# Mutating an antibody against an Acholeplasmataceae spore coat protein

Our target was a spore coat protein, or possibly one domain of it, from an Acholeplasmataceae bacterium: MNDKELMNDLLATVKFNCDLFLNGTIESSTPDVREAFNASLFESLRIQDEIAKKLSERGWYQINLVEPAKVQQTEKKFANQSFS

We started from this antibody Fv, numbered sequentially along each chain: VH: EVQLQQSGPELVKPGASVKISCKASGYTFTDYAMNWVKQSPEKSLEWIGEMFPDIRKATYNQNFKAKATLTVDQSSSTAYMQLKSLTSEDSAVYYCARMELVINDRLFLLLSVWGTGTTVTVSS VL: DIQMTQSPASLSASVGATVTITCRTSENIGKSLAWYQQRQGKSPQLLVYAASKLADGVPSRFSGSGSGTQYSLKINSLQSEDVARYYCQHDDSLPFTFGGGTQLEIK

A model of the two together, with the target as the first chain:
Amino acid sequence: MNDKELMNDLLATVKFNCDLFLNGTIESSTPDVREAFNASLFESLRIQDEIAKKLSERGWYQINLVEPAKVQQTEKKFANQSFS
Amino acid sequence: EVQLQQSGPELVKPGASVKISCKASGYTFTDYAMNWVKQSPEKSLEWIGEMFPDIRKATYNQNFKAKATLTVDQSSSTAYMQLKSLTSEDSAVYYCARMELVINDRLFLLLSVWGTGTTVTVSS
Amino acid sequence: DIQMTQSPASLSASVGATVTITCRTSENIGKSLAWYQQRQGKSPQLLVYAASKLADGVPSRFSGSGSGTQYSLKINSLQSEDVARYYCQHDDSLPFTFGGGTQLEIK
Repeated sequence: MNDKELMNDLLATVKFNCDLFLNGTIESSTPDVREAFNASLFESLRIQDEIAKKLSERGWYQINLVEPAKVQQTEKKFANQSFS
Repeated sequence: EVQLQQSGPELVKPGASVKISCKASGYTFTDYAMNWVKQSPEKSLEWIGEMFPDIRKATYNQNFKAKATLTVDQSSSTAYMQLKSLTSEDSAVYYCARMELVINDRLFLLLSVWGTGTTVTVSS
Repeated sequence: DIQMTQSPASLSASVGATVTITCRTSENIGKSLAWYQQRQGKSPQLLVYAASKLADGVPSRFSGSGSGTQYSLKINSLQSEDVARYYCQHDDSLPFTFGGGTQLEIK
């Protein structure tokens, strides 16, 4: 596994863990359990930020961004939807 | 058995260009970034840039953007650095070095294997 | 750019002594620090990474420590083969930068 693949795999794992820990925080009513999930969430966000910085410094974008032209095209499609 | 074999010494005139090679063996060339480092008596060690052979993308130290061009030939597992518009300040030993990514409580990037070095001497 | 201030510039000690080389950084690098050994006429070789982790094959008489902006390389029971120039380098952000080096000699 090359360095780019490894960074992307780690970023995907960390994003998944962010979702998991956020849900755990929201669903917990016990203060100690909620705090444990919240601490894990912030650690995962810290790691995500580090990976994103290293990708950005190199001009690597691990990106699922939709191109602006594709966004505009999609907006036009829904705006033109009619009941004619 | 990882080895980075660099091309031999270069004696060149001011204003000329030189292209240094770094042939990798003992590992999958496209799995690791290749870095280049300048060693001179005046400035010690300076990082020039890194090249990712799988995507042919280089990132440069701003001080070297106008001086160095990094390329690769994937089929021969060889990295290259071209230095242009040479002056006496470019006289140095140049190393290629393989970057390794280590994951712990954060990401660490280390130059785990260094090439044999290429001496460039710029003389009038 | 992160400035790496390495001290001392040169060091002389007897075989069997303990020596310490320091590296101060202009900003917190979060233990993203490596140490290299370069014997005369040779390429640099990785000794320590992540501030304190020994590279494979490095004798246990070498140790690294530090955090934040202060880091050290310690050599216990100095051997004649340890005559070399030592460099610190950070990998916290681009560009990577190196300390000015420390020349170690046996007296």

Every structure and binding effect here was predicted by computer, and none was measured.

## Heavy-chain A33N

Our first variant, heavy-chain A33N in CDR-H1, scored below the starting design. Neither could be placed confidently on the target, so contacts offered no explanation. The starting design stayed as our template, the best so far.

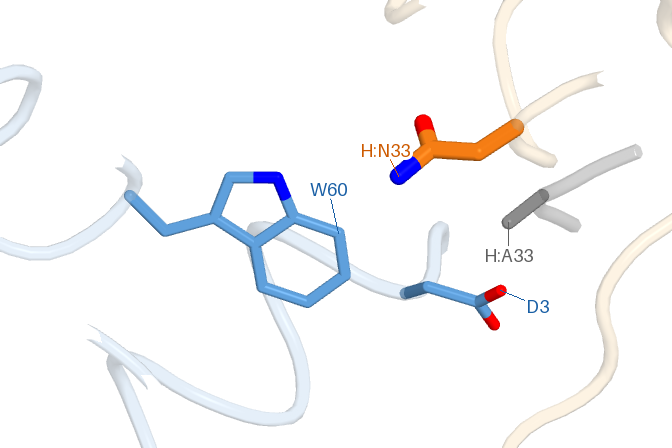
Heavy-chain A33N with target Asp3 and Trp60, showing the old side chain in gray, the new in orange and target residues in blue. In every panel, a dashed line is a polar contact in that particular model; the description keeps to bonds found in a majority of the models.

## Heavy-chain T59Y and light-chain L94H

Next came heavy-chain T59Y in CDR-H2 with light-chain L94H in CDR-L3, and the pair ranked lower. Both mutations introduced rings, but the pose remained uncertain.

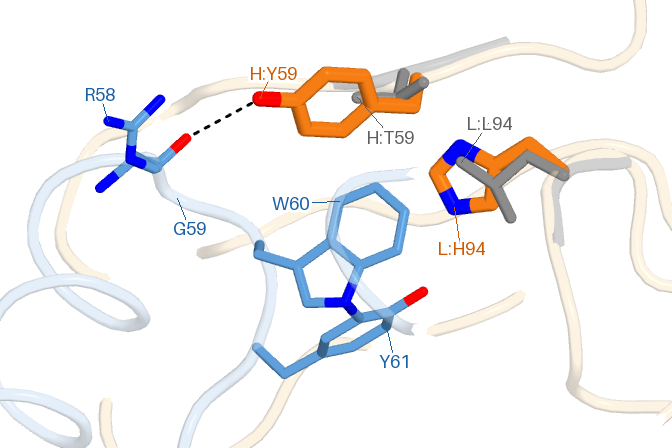
Heavy-chain T59Y and light-chain L94H with target Arg58, Trp60 and Tyr61, the old binder overlaid on the new pose.

## Heavy-chain R106W

With heavy-chain R106W, the antibody was predicted to bind worse. CDR-H3 traded a positive charge for a bulky aromatic, and we still had no dependable contacts to read.

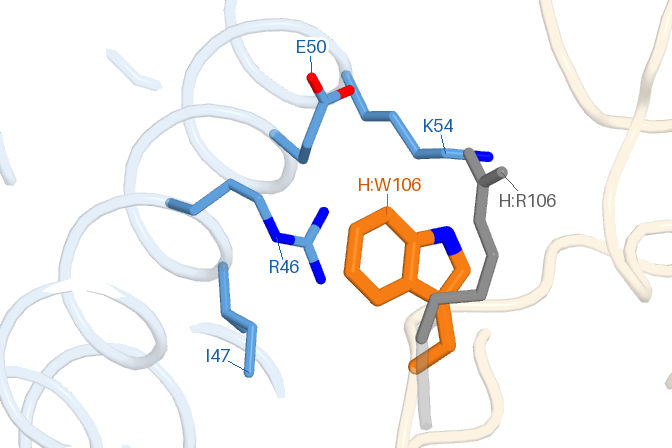
Heavy-chain R106W with target Arg46, Glu50 and Lys54.

## Heavy-chain T30N and T59D

Heavy-chain T30N and T59D together scored below the template. An amide in CDR-H1 and an acid in CDR-H2 left the placement unresolved.

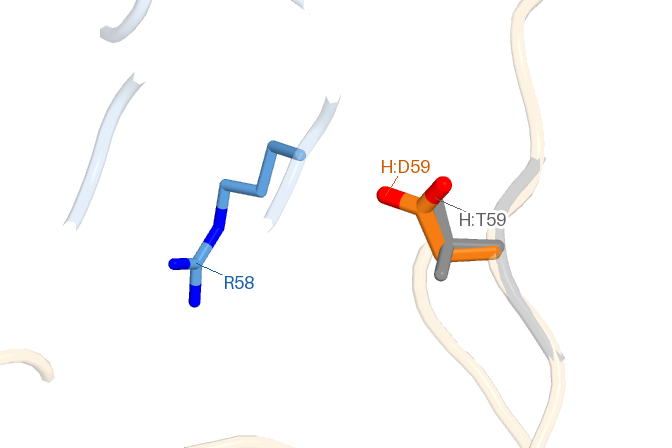
Heavy-chain T59D with target Arg58, the old binder overlaid on the new pose.

## Heavy-chain I55L and R106Q

The variant combining heavy-chain I55L and R106Q ranked lower. It reshaped a CDR-H2 hydrophobe and neutralized a CDR-H3 charge, again without a trustworthy pose.

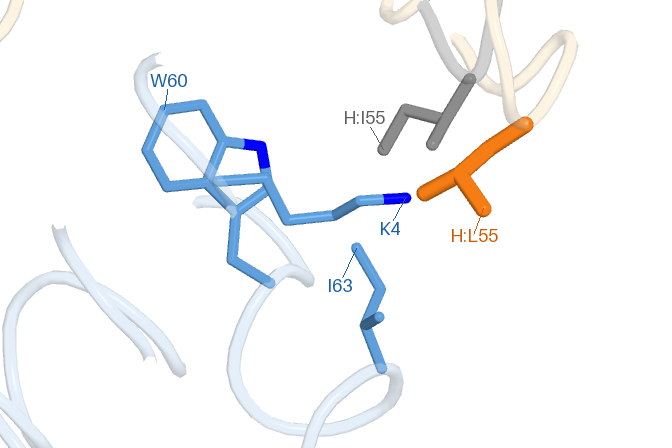
Heavy-chain I55L with target Lys4, Trp60 and Ile63.

## Heavy-chain T59I and light-chain L94W

Pairing heavy-chain T59I with light-chain L94W gave worse predicted binding. The added hydrophobic bulk brought no well-defined interface.

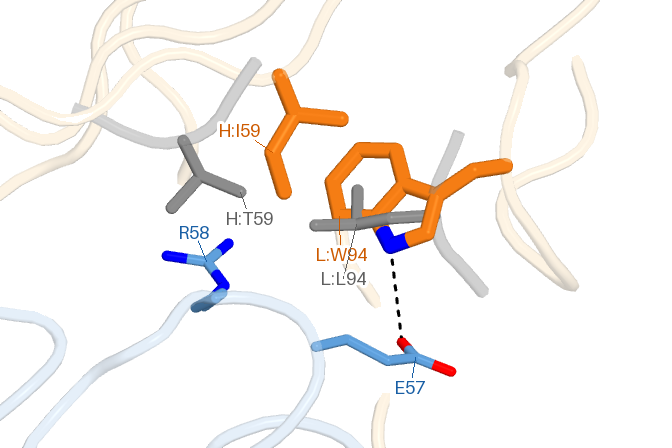
Heavy-chain T59I and light-chain L94W with target Glu57 and Arg58.

## Heavy-chain K57R and light-chain L94S

Heavy-chain K57R plus light-chain L94S scored below the template too. One kept a positive charge and the other introduced a small polar side chain, but the pose was too doubtful to interpret.

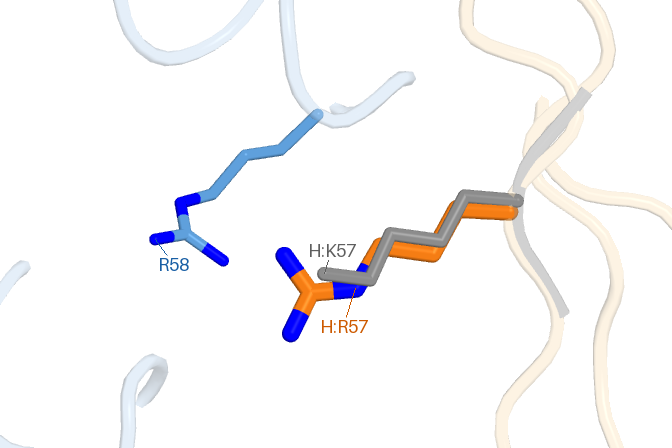
Heavy-chain K57R with target Arg58, the old binder overlaid on the new pose.

## Heavy-chain R106E

Reversing a charge with heavy-chain R106E lowered the ranking. Even without a reliable pose, we had now seen both tryptophan and glutamate fall short of arginine here. The template was still the starting design.

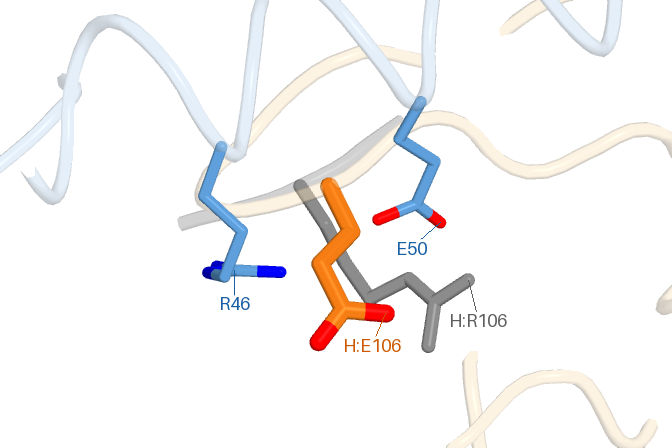
Heavy-chain R106E with target Arg46 and Glu50.

## Heavy-chain F52M

Heavy-chain F52M, in CDR-H2, was predicted to bind far better. For the first time we had an interpretable pose, with Met52 nestled against target Asn2, Asp3 and Trp60. A flexible methionine may fit among these residues more readily than a rigid phenyl ring. This variant became the template.

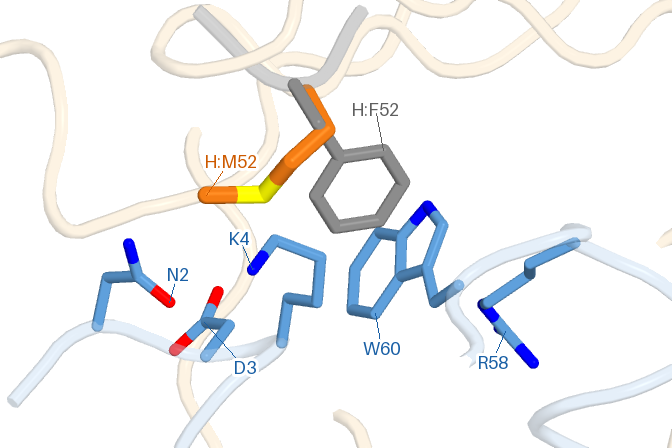
Heavy-chain F52M with target Asn2, Asp3 and Trp60.

## Heavy-chain L101W and R106G

Heavy-chain L101W with R106G, both in CDR-H3, ranked far lower. Leu101 had rested on target Asp3 and Met7, and tryptophan additionally reached Lys54, Leu55, Arg58 and Trp60. Glycine, however, gave up Arg106's salt bridge to target Glu50, along with its proximity to the like-charged Arg46.

Heavy-chain Leu107 gained contacts with target Ile51 and Lys54, but heavy-chain Met99 left target Trp60. Backbone hydrogen bonds from heavy-chain Ala33 to target Asp3 and from light-chain Asp92 to target Lys54 also disappeared. So touching more residues was no guarantee of a better design, though we could not tell which mutation cost more.

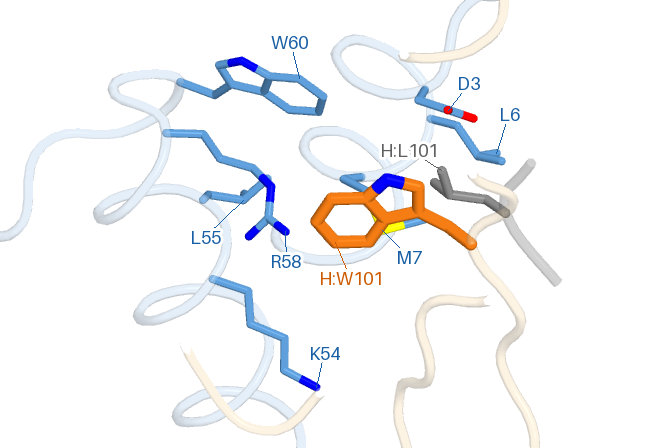
Heavy-chain L101W with target Met7, Lys54, Arg58 and Trp60.

## Heavy-chain R106H and L107Y

Heavy-chain R106H and L107Y put the variant far below the template. Arg106 had paired with target Glu50 and Leu107 had leaned on target Met7, but now the whole pose became uncertain. A mostly neutral histidine might fail to hold the salt bridge, or tyrosine might crowd the site. We kept the F52M template.

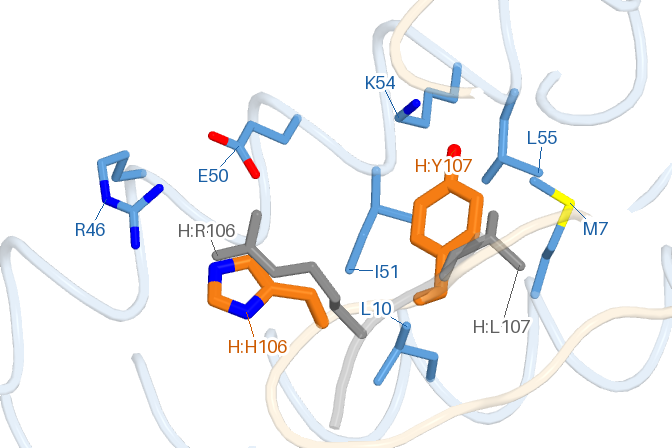
Heavy-chain R106H and L107Y with target Met7, Glu50, Ile51 and Lys54.

## Heavy-chain Y32G and L107I

The combination of heavy-chain Y32G and L107I ranked higher. Position 32, in CDR-H1, only grazed target Asp3 with either residue. But where Leu107 had touched just target Met7, isoleucine also met Leu10, Ile51 and Lys54, a largely hydrophobic helical surface.

Heavy-chain Leu101 and Ile103 picked up target Leu6. In CDR-H1, the Thr30 backbone gained a hydrogen bond to target Asn2, while Asp31 lost its packing on that residue and Ala33 lost its bond to target Asp3. Isoleucine's shape may suit the helices, or glycine may have let its loop settle differently. Both mutations went into the template.

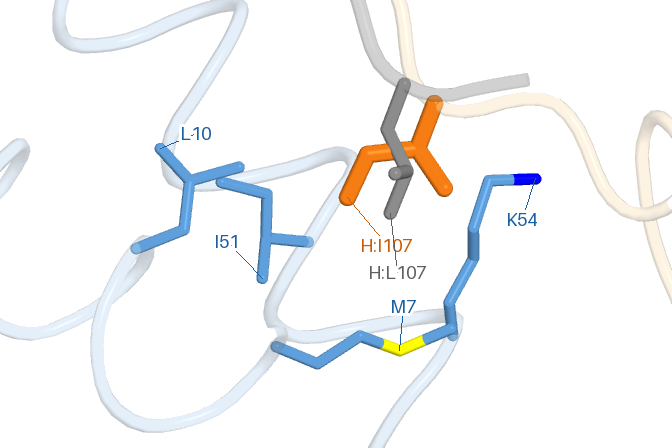
Heavy-chain L107I with target Met7, Leu10, Ile51 and Lys54.

## Heavy-chain M52F and L101F

Heavy-chain M52F with L101F was predicted to bind much worse. The restored Phe52 kept target Trp60 but exchanged Asn2 for Asp3 and Arg58. Phe101 added target Met7 to leucine's contacts with Asp3 and Leu6.

Although heavy-chain Ile55 gained target Trp60, CDR-H1 lost Ala33's packing there, plus the backbone bonds from Thr30 and Asp31 to target Asn2 and Asp3. The rings may have displaced that loop. This fitted the earlier preference for Met52, though L101F could have contributed.

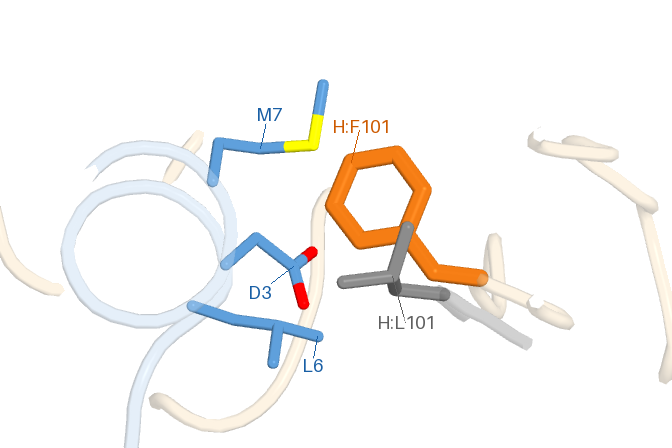
Heavy-chain L101F with target Asp3, Leu6 and Met7.

## Heavy-chain D31N and light-chain F96V

Heavy-chain D31N and light-chain F96V left the ranking about level. Asn31 preserved the backbone-to-backbone bond with target Asp3, and Val96 gave up only a glancing contact with target Arg58.

Elsewhere, the heavy-chain Ile107 backbone bonded to target Glu50 and light-chain Asp92 formed a salt bridge with target Lys53, while heavy-chain Ile107 and Leu109 lost target Met7. These shifts may have canceled out. The template stood.

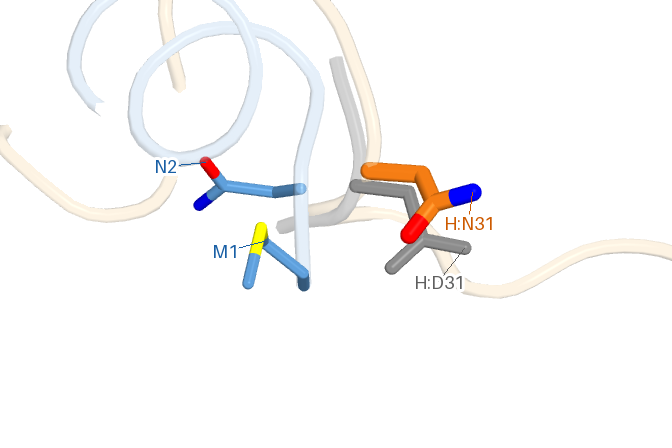
Heavy-chain D31N with target Met1 and Asn2.

## Heavy-chain I55V

Trimming CDR-H2 with heavy-chain I55V made little difference to predicted binding. Valine lay against target Lys4 as isoleucine had, suggesting the extra carbon was dispensable. Heavy-chain Lys57 gained a contact with target Gly59 and the Ile107 backbone bonded to target Glu50, while heavy-chain Thr30 lost its bond to target Asn2. We retained Ile55.

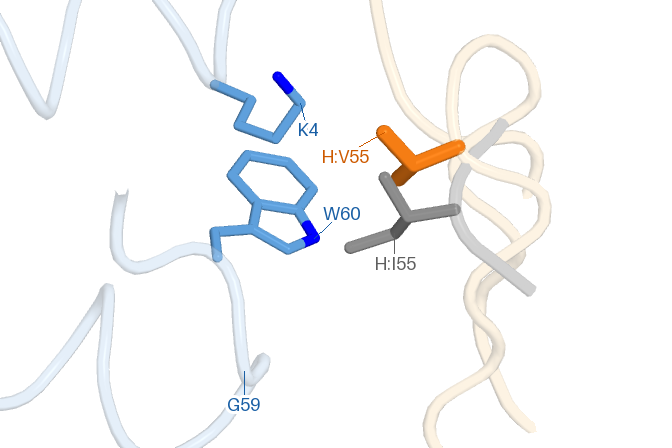
Heavy-chain I55V with target Lys4, Gly59 and Trp60.

## Light-chain D92E

Light-chain D92E, in CDR-L3, scored on a par with the template. Both acids bonded to target Lys54 through their backbone, which probably explains why side-chain length mattered little. Asp92 stayed.

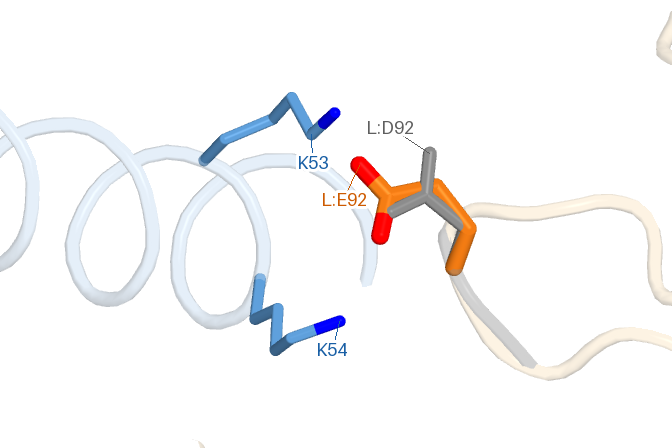
Light-chain D92E with target Lys53 and Lys54, the old binder overlaid on the new pose.

## What this target wants from a binder

The best design carried heavy-chain Y32G, F52M and L107I. It ranked far higher than the start, with a moderately confident predicted interface: VH: EVQLQQSGPELVKPGASVKISCKASGYTFTDGAMNWVKQSPEKSLEWIGEMMPDIRKATYNQNFKAKATLTVDQSSSTAYMQLKSLTSEDSAVYYCARMELVINDRIFLLLSVWGTGTTVTVSS VL: DIQMTQSPASLSASVGATVTITCRTSENIGKSLAWYQQRQGKSPQLLVYAASKLADGVPSRFSGSGSGTQYSLKINSLQSEDVARYYCQHDDSLPFTFGGGTQLEIK

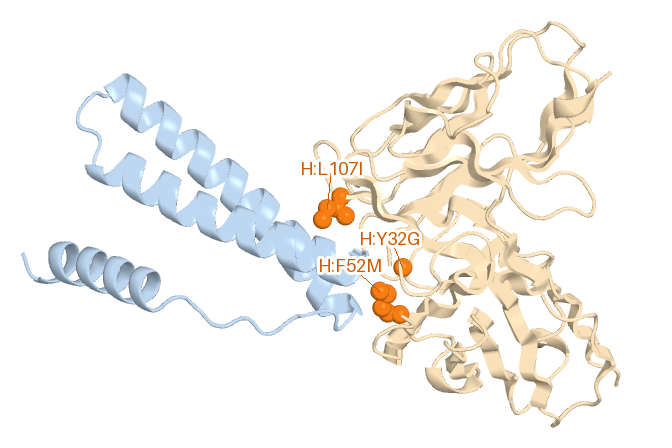
The final complex, with the target in pale blue, the binder in pale orange and side chains that differ from the start as orange spheres.

The predictions favored methionine at heavy-chain 52, the only mutation that raised the ranking by itself. It joined heavy-chain Ala33 and Met99 against target Trp60. They also favored aliphatic side chains in CDR-H3, where Leu101, Ile103, Ile107 and Leu109 covered target Leu6, Met7, Leu10 and Ile51. Ile107 shared its credit with Gly32.

Around this core, the model paired opposite charges: heavy-chain Arg106 with target Glu50, heavy-chain Glu50 with target Arg58, and heavy-chain Asp54 with target Lys4. Only Arg106 was varied, and every variant replacing it ranked lower, despite its positively charged target neighbors.

Heavy-chain Thr30 and Asp31 held target Asn2 and Asp3 through backbone bonds, as light-chain Asp91, Asp92 and Leu94 held target Lys54 and Glu57. Conservative changes at heavy-chain 31 and 55 and light-chain 92 appeared tolerated.

The predictions argued against phenylalanine at heavy-chain 52, against losing Arg106 and, more tentatively, against aromatics at heavy-chain 101 and 107, which were tested only alongside other mutations.